User: The target is an archaeal DUF2119 domain-containing protein.

Target sequence: MILFLKVHGDSGMKLYRLVASEEGPKRLFVGGLHGDEGKYTAPILERLAKEKLNAGEATIVPSLVENGEYIGVLTEAYYRSKAGMDLLQLIHDYKPSHYFELHAYGEHSYAKLTDSERVNKIGVPNFVDFCDGVLIGSIAPILRRKFAVHDFCITIEVPKWQIKKIKEKVHAILMIWLMQTNRDGIMREFRLRYPAQTKLAETLFYQYYHNLLNPF

Starting minibinder sequence: MSPRLLELLEEFREFMRGKGYTIQPDDEADVEFHEVNLLRFLKANGFEGDEADIVRAFVAWAAQ

Structure prediction before any mutation:
Amino acid sequence: MILFLKVHGDSGMKLYRLVASEEGPKRLFVGGLHGDEGKYTAPILERLAKEKLNAGEATIVPSLVENGEYIGVLTEAYYRSKAGMDLLQLIHDYKPSHYFELHAYGEHSYAKLTDSERVNKIGVPNFVDFCDGVLIGSIAPILRRKFAVHDFCITIEVPKWQIKKIKEKVHAILMIWLMQTNRDGIMREFRLRYPAQTKLAETLFYQYYHNLLNPF
Amino acid sequence: MSPRLLELLEEFREFMRGKGYTIQPDDEADVEFHEVNLLRFLKANGFEGDEADIVRAFVAWAAQ
């Protein structure tokens, strides 16, 4: 197993590359997609980048932008912004089959993010609380269309007001994503550790995509 | 920003307030919620413009 540290000076984007000798998937972890969320996602992903990889490779971007506009990821505006174009370029160049998107949210947003009516109000599924405000759900549909049917694409939203309380729980979830080599392995670990939450998240995904995609 | 877009942003704020929502620009989920609803509102009011320009104008206006 080999760990490489690489800094991308031209984009202002720091990234880490982990490469194992055993065959496995190409994984992309991205945090800090807009606003100041990188303040919360970067320490989490920098910790993950120190882990040993058993198979495949991982590219870890702790913060895509340092300080940016708070343009949401659900509309075309984001993907035409500098941040969104940098994200799309990274996905195009790296061609990951596993994509993991990290966001941070404030306490007063919990209700909107977990609202069972979210799909009716803004056209996307609600997130599921897996443990203590650590939310899991699908990526934005506009971005999902850039991935292949069999690719694995998932979002984690971390509660920025209580990072110290939940950081070990977030790390445990990220280790599932880093260590498992395919969808079946990831989903088996999720069902084992978070049975009710995983069932709900799968149900919401199947309903949204009309059973045309498997979660996630 | 054009005077028409500024006028519509103020009307949008009142429209959302009538539905029980206050725009909170420092909240990721709130910004995303209002971005989607703003684009729908502007289309319904016949405003034509580049979507990315509209959203950037909204984010800047909401943050002031």

All structures and effects on binding discussed here come from computation, not experiment.

True or false: in the first round, the binder's A29I variant would outperform the starting design.

Reply: False, it is predicted to underperform badly. A29, in the binder's second helix, rests against target S109 and L113. With isoleucine, no reliable binding pose emerges, which suggests too little room for a branched side chain. The starting design remains the current lead.

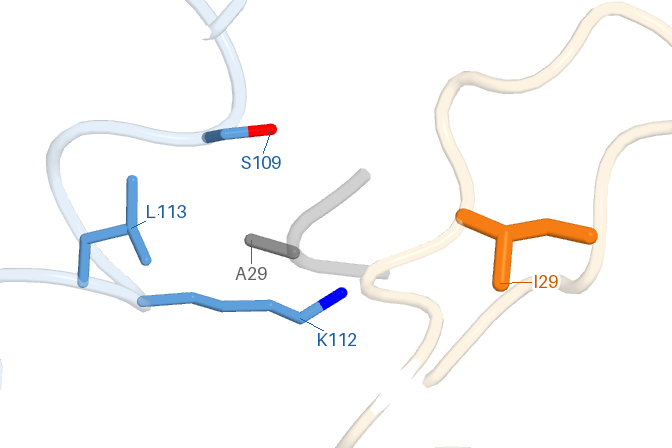
A29I is overlaid on the earlier pose, with the old side chain gray, the new one orange, and target S109, K112 and L113 blue. These views use one predicted model apiece and draw its polar contacts as dashes; the text follows the consensus of the predictions, so the two can differ.

User: How would E28S change the interaction with the target?

Reply: It is predicted to strengthen it greatly. Binder E28, in helix 2, lies against target H34, E37, Y70 and H103, with its negative charge close to those of E37 and E157. Serine still touches H34 and Y70 and forms hydrogen bonds to H34 and E37. The likely benefit is that a small, neutral hydroxyl replaces a repelled charge. Binder Y21 also picks up contacts with target K112 and K121. The E28S variant becomes the current lead.

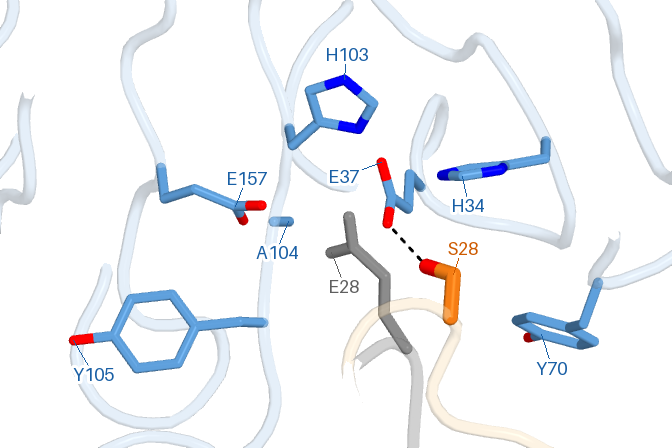
E28S is shown among target H34, E37, Y70, H103 and E157.

User: Answer with up, down or flat: how does L39R affect binding?

Reply: Flat, by prediction. Binder L39, in helix 2, only grazes target T75, and arginine finds no lasting partner, so there seems little to lose here. Elsewhere, binder D26 and D30 gain backbone hydrogen bonds, while D27 leaves target H108 and binder E32 loses its salt bridge to target R118. The substitution is not kept.

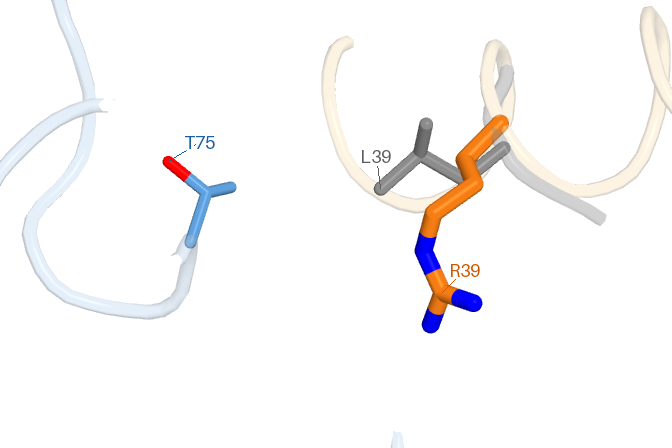
L39R is shown beside target T75.

User: Any binding penalty or bonus from D30S?

Reply: A large predicted penalty. Binder D30, in helix 2, leans on target K112 and forms a salt bridge with it. Serine is shorter and uncharged, and the variant cannot be placed on the target with confidence. Losing the charge pair is a plausible cause, and D30 stays.

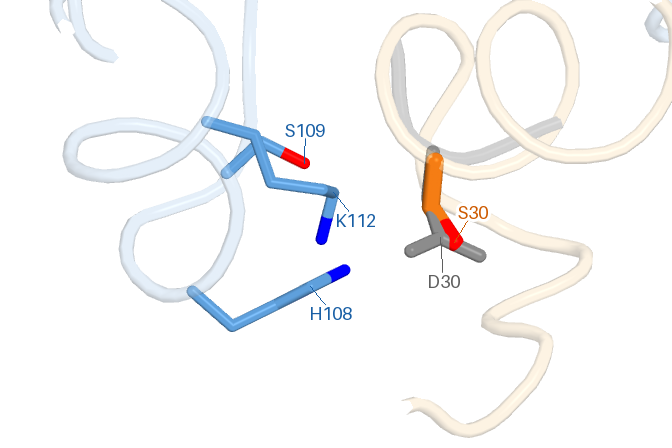
D30S is overlaid on the earlier pose near target H108, S109 and K112.

User: Tell me whether D30P improves affinity for the target.

Reply: No, predicted affinity drops steeply, and the pose is again uncertain. Proline cannot pair with target K112 either, and it may also distort the binder's helix because it lacks a backbone amide hydrogen. The current lead is unchanged.

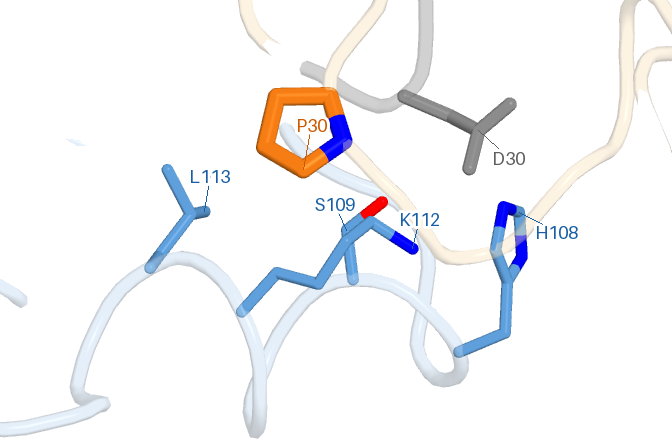
D30P is superimposed on the earlier pose beside target H108, S109, K112 and L113.

User: Does the R40W variant hold on to the target more tightly?

Reply: Seemingly not; its modelled grip loosens drastically. From helix 2, binder R40 donates a hydrogen bond to the backbone of target K121 and lies along I122. The tryptophan variant has no dependable pose. Its rigid ring probably cannot reproduce the reach of arginine's flexible chain and polar tip, so R40 is retained.

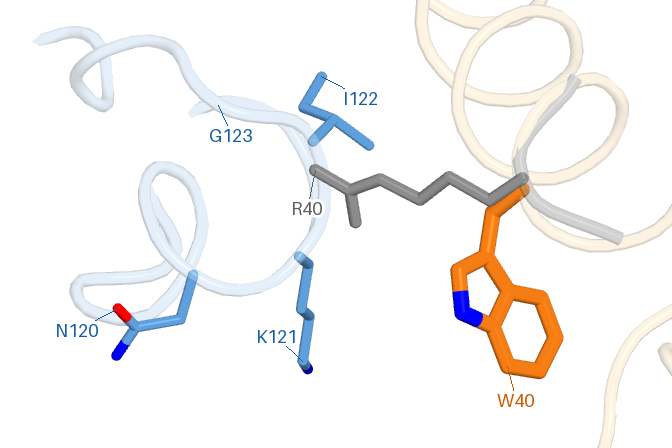
R40W is laid onto the earlier pose by target N120, K121, I122 and G123.

User: True or false: the E32F variant would outperform the current lead.

Reply: False, it is expected to bind far more weakly. Binder E32, in helix 2, nestles against target G72 and L74, hydrogen-bonds to the V73 backbone and forms a salt bridge with R118. Phenylalanine can make neither polar interaction and adds bulk beside that target loop, which may be why no convincing pose appears. E32 stays.

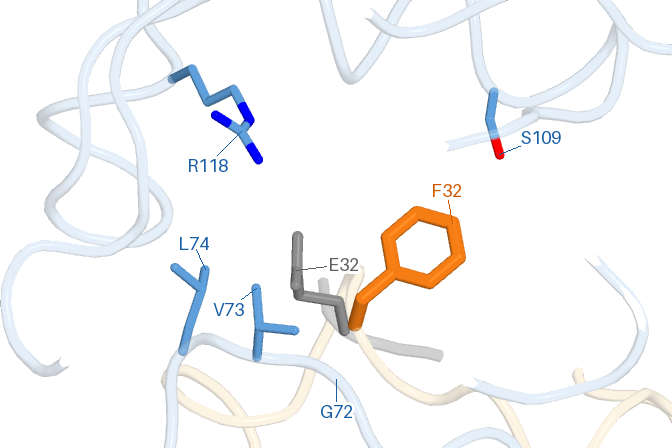
E32F is overlaid on the earlier pose with target G72, V73, L74 and R118.

User: How would D30Y change the interaction?

Reply: It would weaken it severely, according to the prediction, leaving no trustworthy pose. A large aromatic side chain does not make up for the salt bridge to target K112. Serine, proline and tyrosine differ widely in shape but all remove the negative charge, making that the simplest shared explanation. The binder keeps D30.

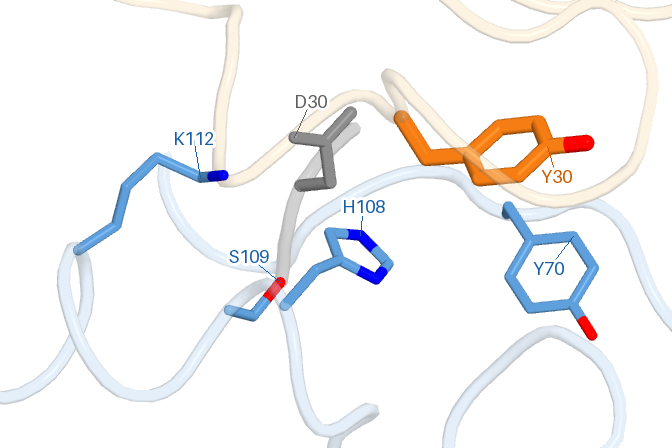
D30Y is placed on the earlier pose near target Y70, H108, S109 and K112.

User: Up, down or flat: what does D50Y do to binding?

Reply: Down, by a wide predicted margin. D50, in the binder loop before helix 3, forms a salt bridge with target R80. Tyrosine makes no consistent contact with the target, and binder D27 also stops resting on target H108. This charge pair appears important too, and D50 remains.

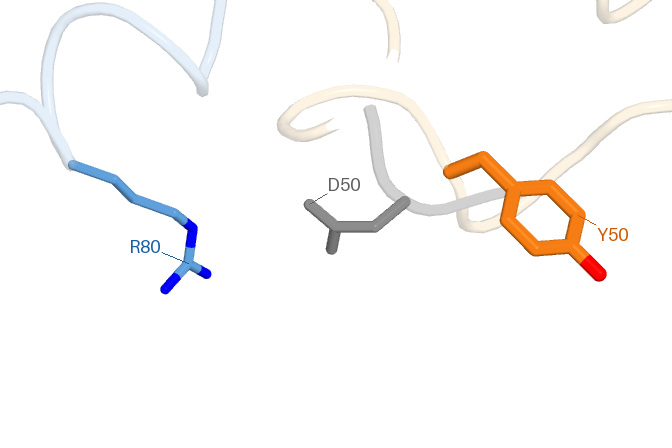
D50Y is shown beside target R80.

User: Any binding penalty or bonus from E35Q?

Reply: A predicted bonus. Binder E35, in helix 2, touches target I71 and hydrogen-bonds to the G72 backbone. Glutamine gives up the I71 contact but bonds to the backbones of both Y70 and G72. Its amide can donate hydrogen bonds as well as accept them, which probably suits this loop better.

Other contacts shift much as they do with L39R, including loss of the bridge from binder E32 to target R118. Since that round is a tie, the glutamine's own bonds are the likelier source of the gain. E35Q joins E28S in the current lead.

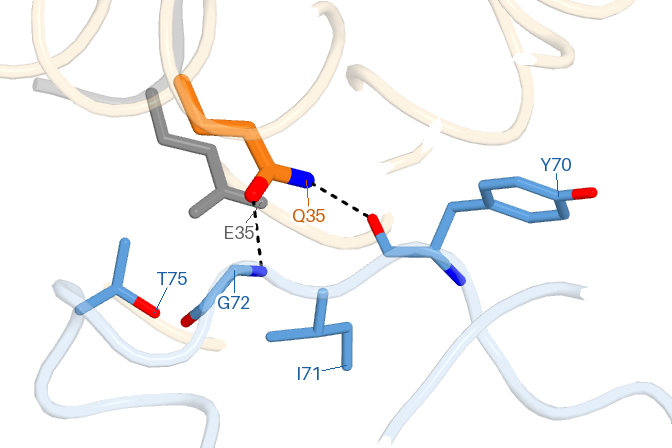
E35Q is shown with target Y70, I71, G72 and T75.

User: Does A52L improve the binder's affinity?

Reply: Yes, computed affinity improves. In the current lead, A52 of helix 3 touches only target A77. Leucine reaches both A77 and R80, plausibly burying more nonpolar surface against that target helix. Binder R40 adds a hydrogen bond to the target I122 backbone and binder E51 settles against A77, although binder R56 loses touch with target I71. A52L is carried forward.

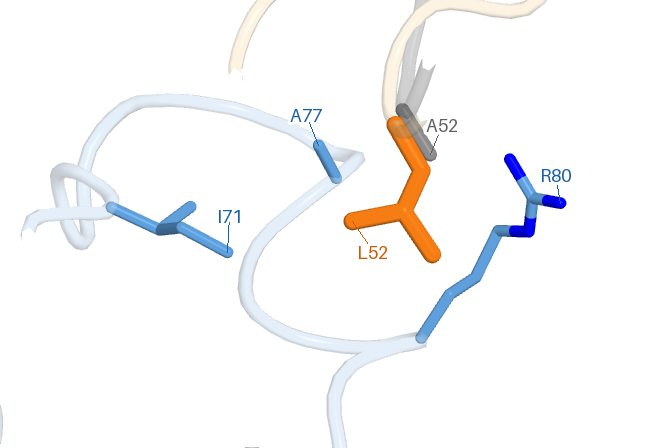
A52L is shown near target I71, A77 and R80.

User: Does the D26L variant grip the target more tightly?

Reply: Seemingly not; its predicted hold is far looser. D26, in the binder loop before helix 2, uses its backbone to hydrogen-bond to target K160. Leucine lies against target H108 instead. Binder Q24 loses its own H108 contact, and binder S28 loses its hydrogen bond to target E37 and its contact with Y70. The loop may be rearranging at its neighbours' expense, so D26 is kept.

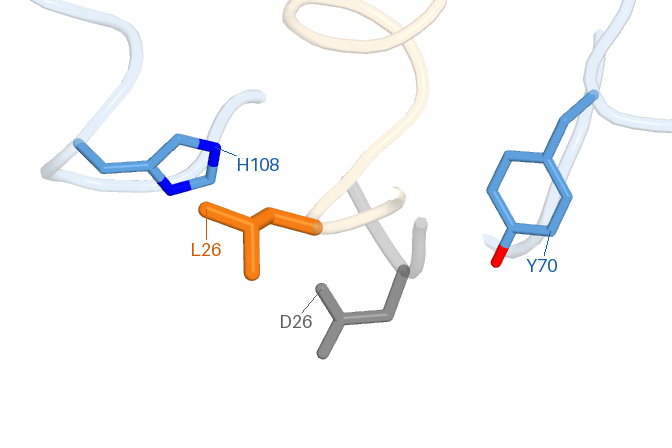
D26L is shown with target Y70 and H108.

User: True or false: the L52H variant would bind better than the current lead.

Reply: False, it is predicted to underperform. Histidine touches target A77 and R80 just as leucine does, but the binder R40 and E51 contacts that come with leucine disappear, as does the hydrogen bond from binder S28 to target E37. A flat, polar ring may fit this patch less well than an aliphatic side chain. L52 stays.

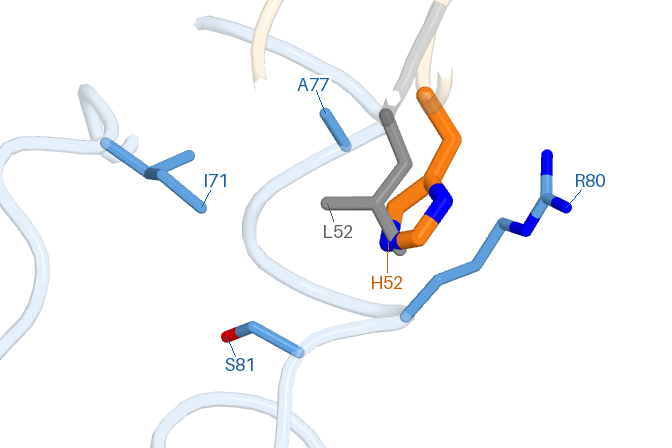
L52H is shown among target I71, A77, R80 and S81.

User: How would V31M change the interaction?

Reply: It likely wouldn't change it, as the predictions are about level. Valine and methionine at this helix 2 position both rest on target Y70. Binder S28 loses its Y70 contact and its hydrogen bond to target E37 without evident cost, so those losses alone probably do not explain the previous two rounds. The current lead keeps V31.

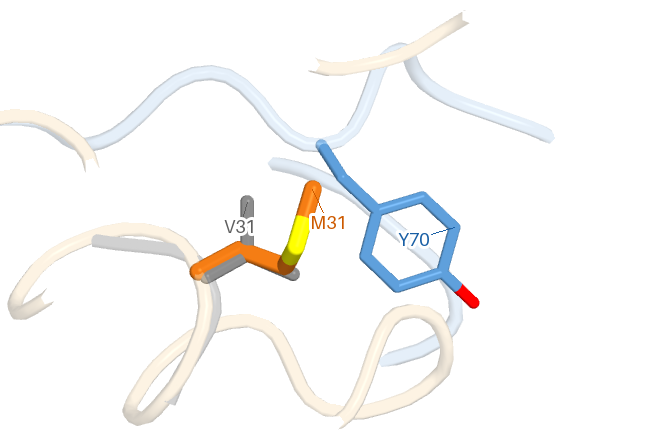
V31M is shown against target Y70.

User: Up, down or flat: how does A29Y affect binding?

Reply: Sharply down, in the prediction. Binder A29 now only brushes target Y105, S109 and L113, and tyrosine, for all its size, merely skims S109. A few contacts form elsewhere, but binder Q24, D26 and V59 lose theirs with target H108, K160 and Y70, respectively. Together with A29I, this suggests that bulk here disturbs how the binder seats itself. Alanine is retained.

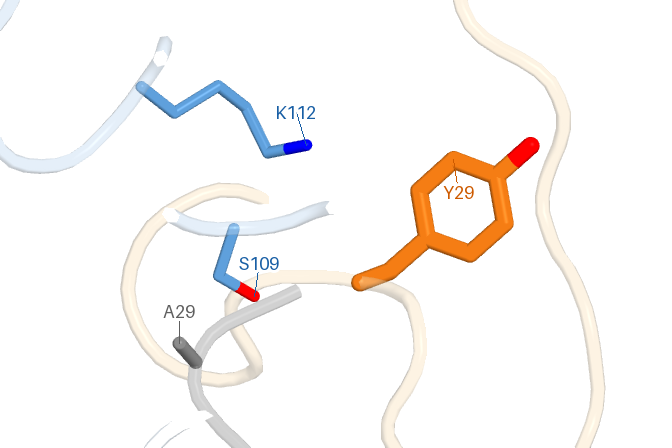
A29Y is shown near target S109 and K112, with the earlier binder laid onto the new pose.

User: Any binding penalty or bonus from D50V?

Reply: A heavy predicted penalty. Valine gives up the salt bridge to target R80 and finds no stable contact in its place. Packing also lapses between binder D30 and target K112, and between binder V59 and target Y70. Both valine and tyrosine fare poorly here, which points to the missing charge more than to size. D50 stays.

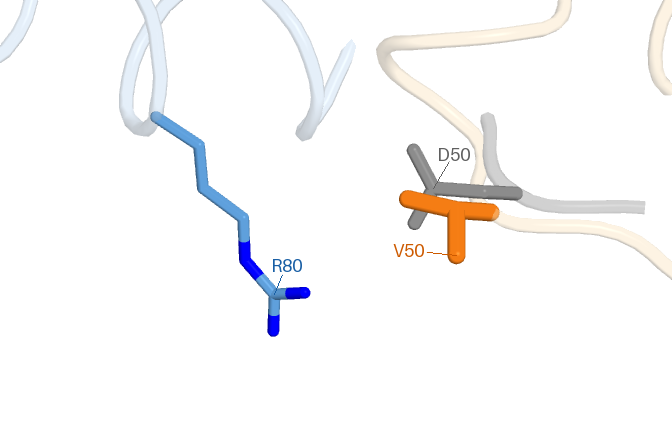
D50V is shown next to target R80.

User: Which design ranks best overall?

Reply: E28S/E35Q/A52L, which has a confidently modelled interface and is predicted to bind far better than the starting design.

Its sequence is: MSPRLLELLEEFREFMRGKGYTIQPDDSADVEFHQVNLLRFLKANGFEGDELDIVRAFVAWAAQ

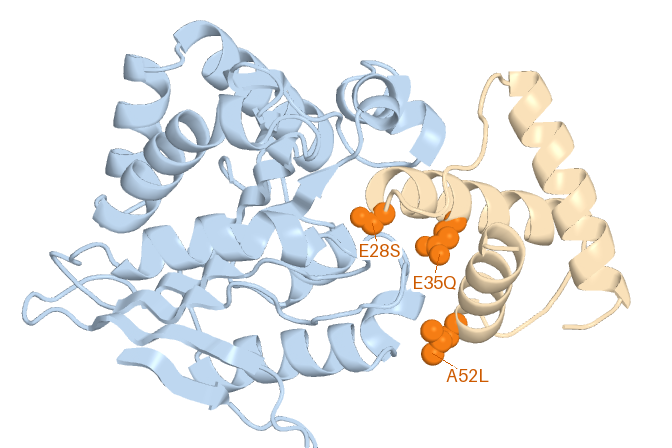
The whole complex shows the target in pale blue and the binder in pale orange, with the E28S, E35Q and A52L side chains as orange spheres.

User: What does this target want from a binder?

Reply: The predictions favor an interface built on binder helix 2 and supported by helix 3 and the loops. They favor aspartate at binder positions 30 and 50, opposite target K112 and R80, but a small, neutral hydrogen-bonding residue at 28, near target E37 and E157. The target's backbone is best met by polar side chains: binder E32 and Q35 along the loop from Y70 to L74, and binder R40 at target K121 and I122.

For packing, they favor leucine over alanine or histidine at binder position 52, against target A77 and R80. Binder F33 and V36 also pack around target I122, though no substitution tests them. Positions 31 and 39 each tolerate the one replacement tried, without gain.

The changes to avoid, on these predictions, are extra bulk at binder position 29, leucine in place of D26, glutamate at 28, aromatic rings at 32 or 40, and loss of the negative charge at 30 or 50.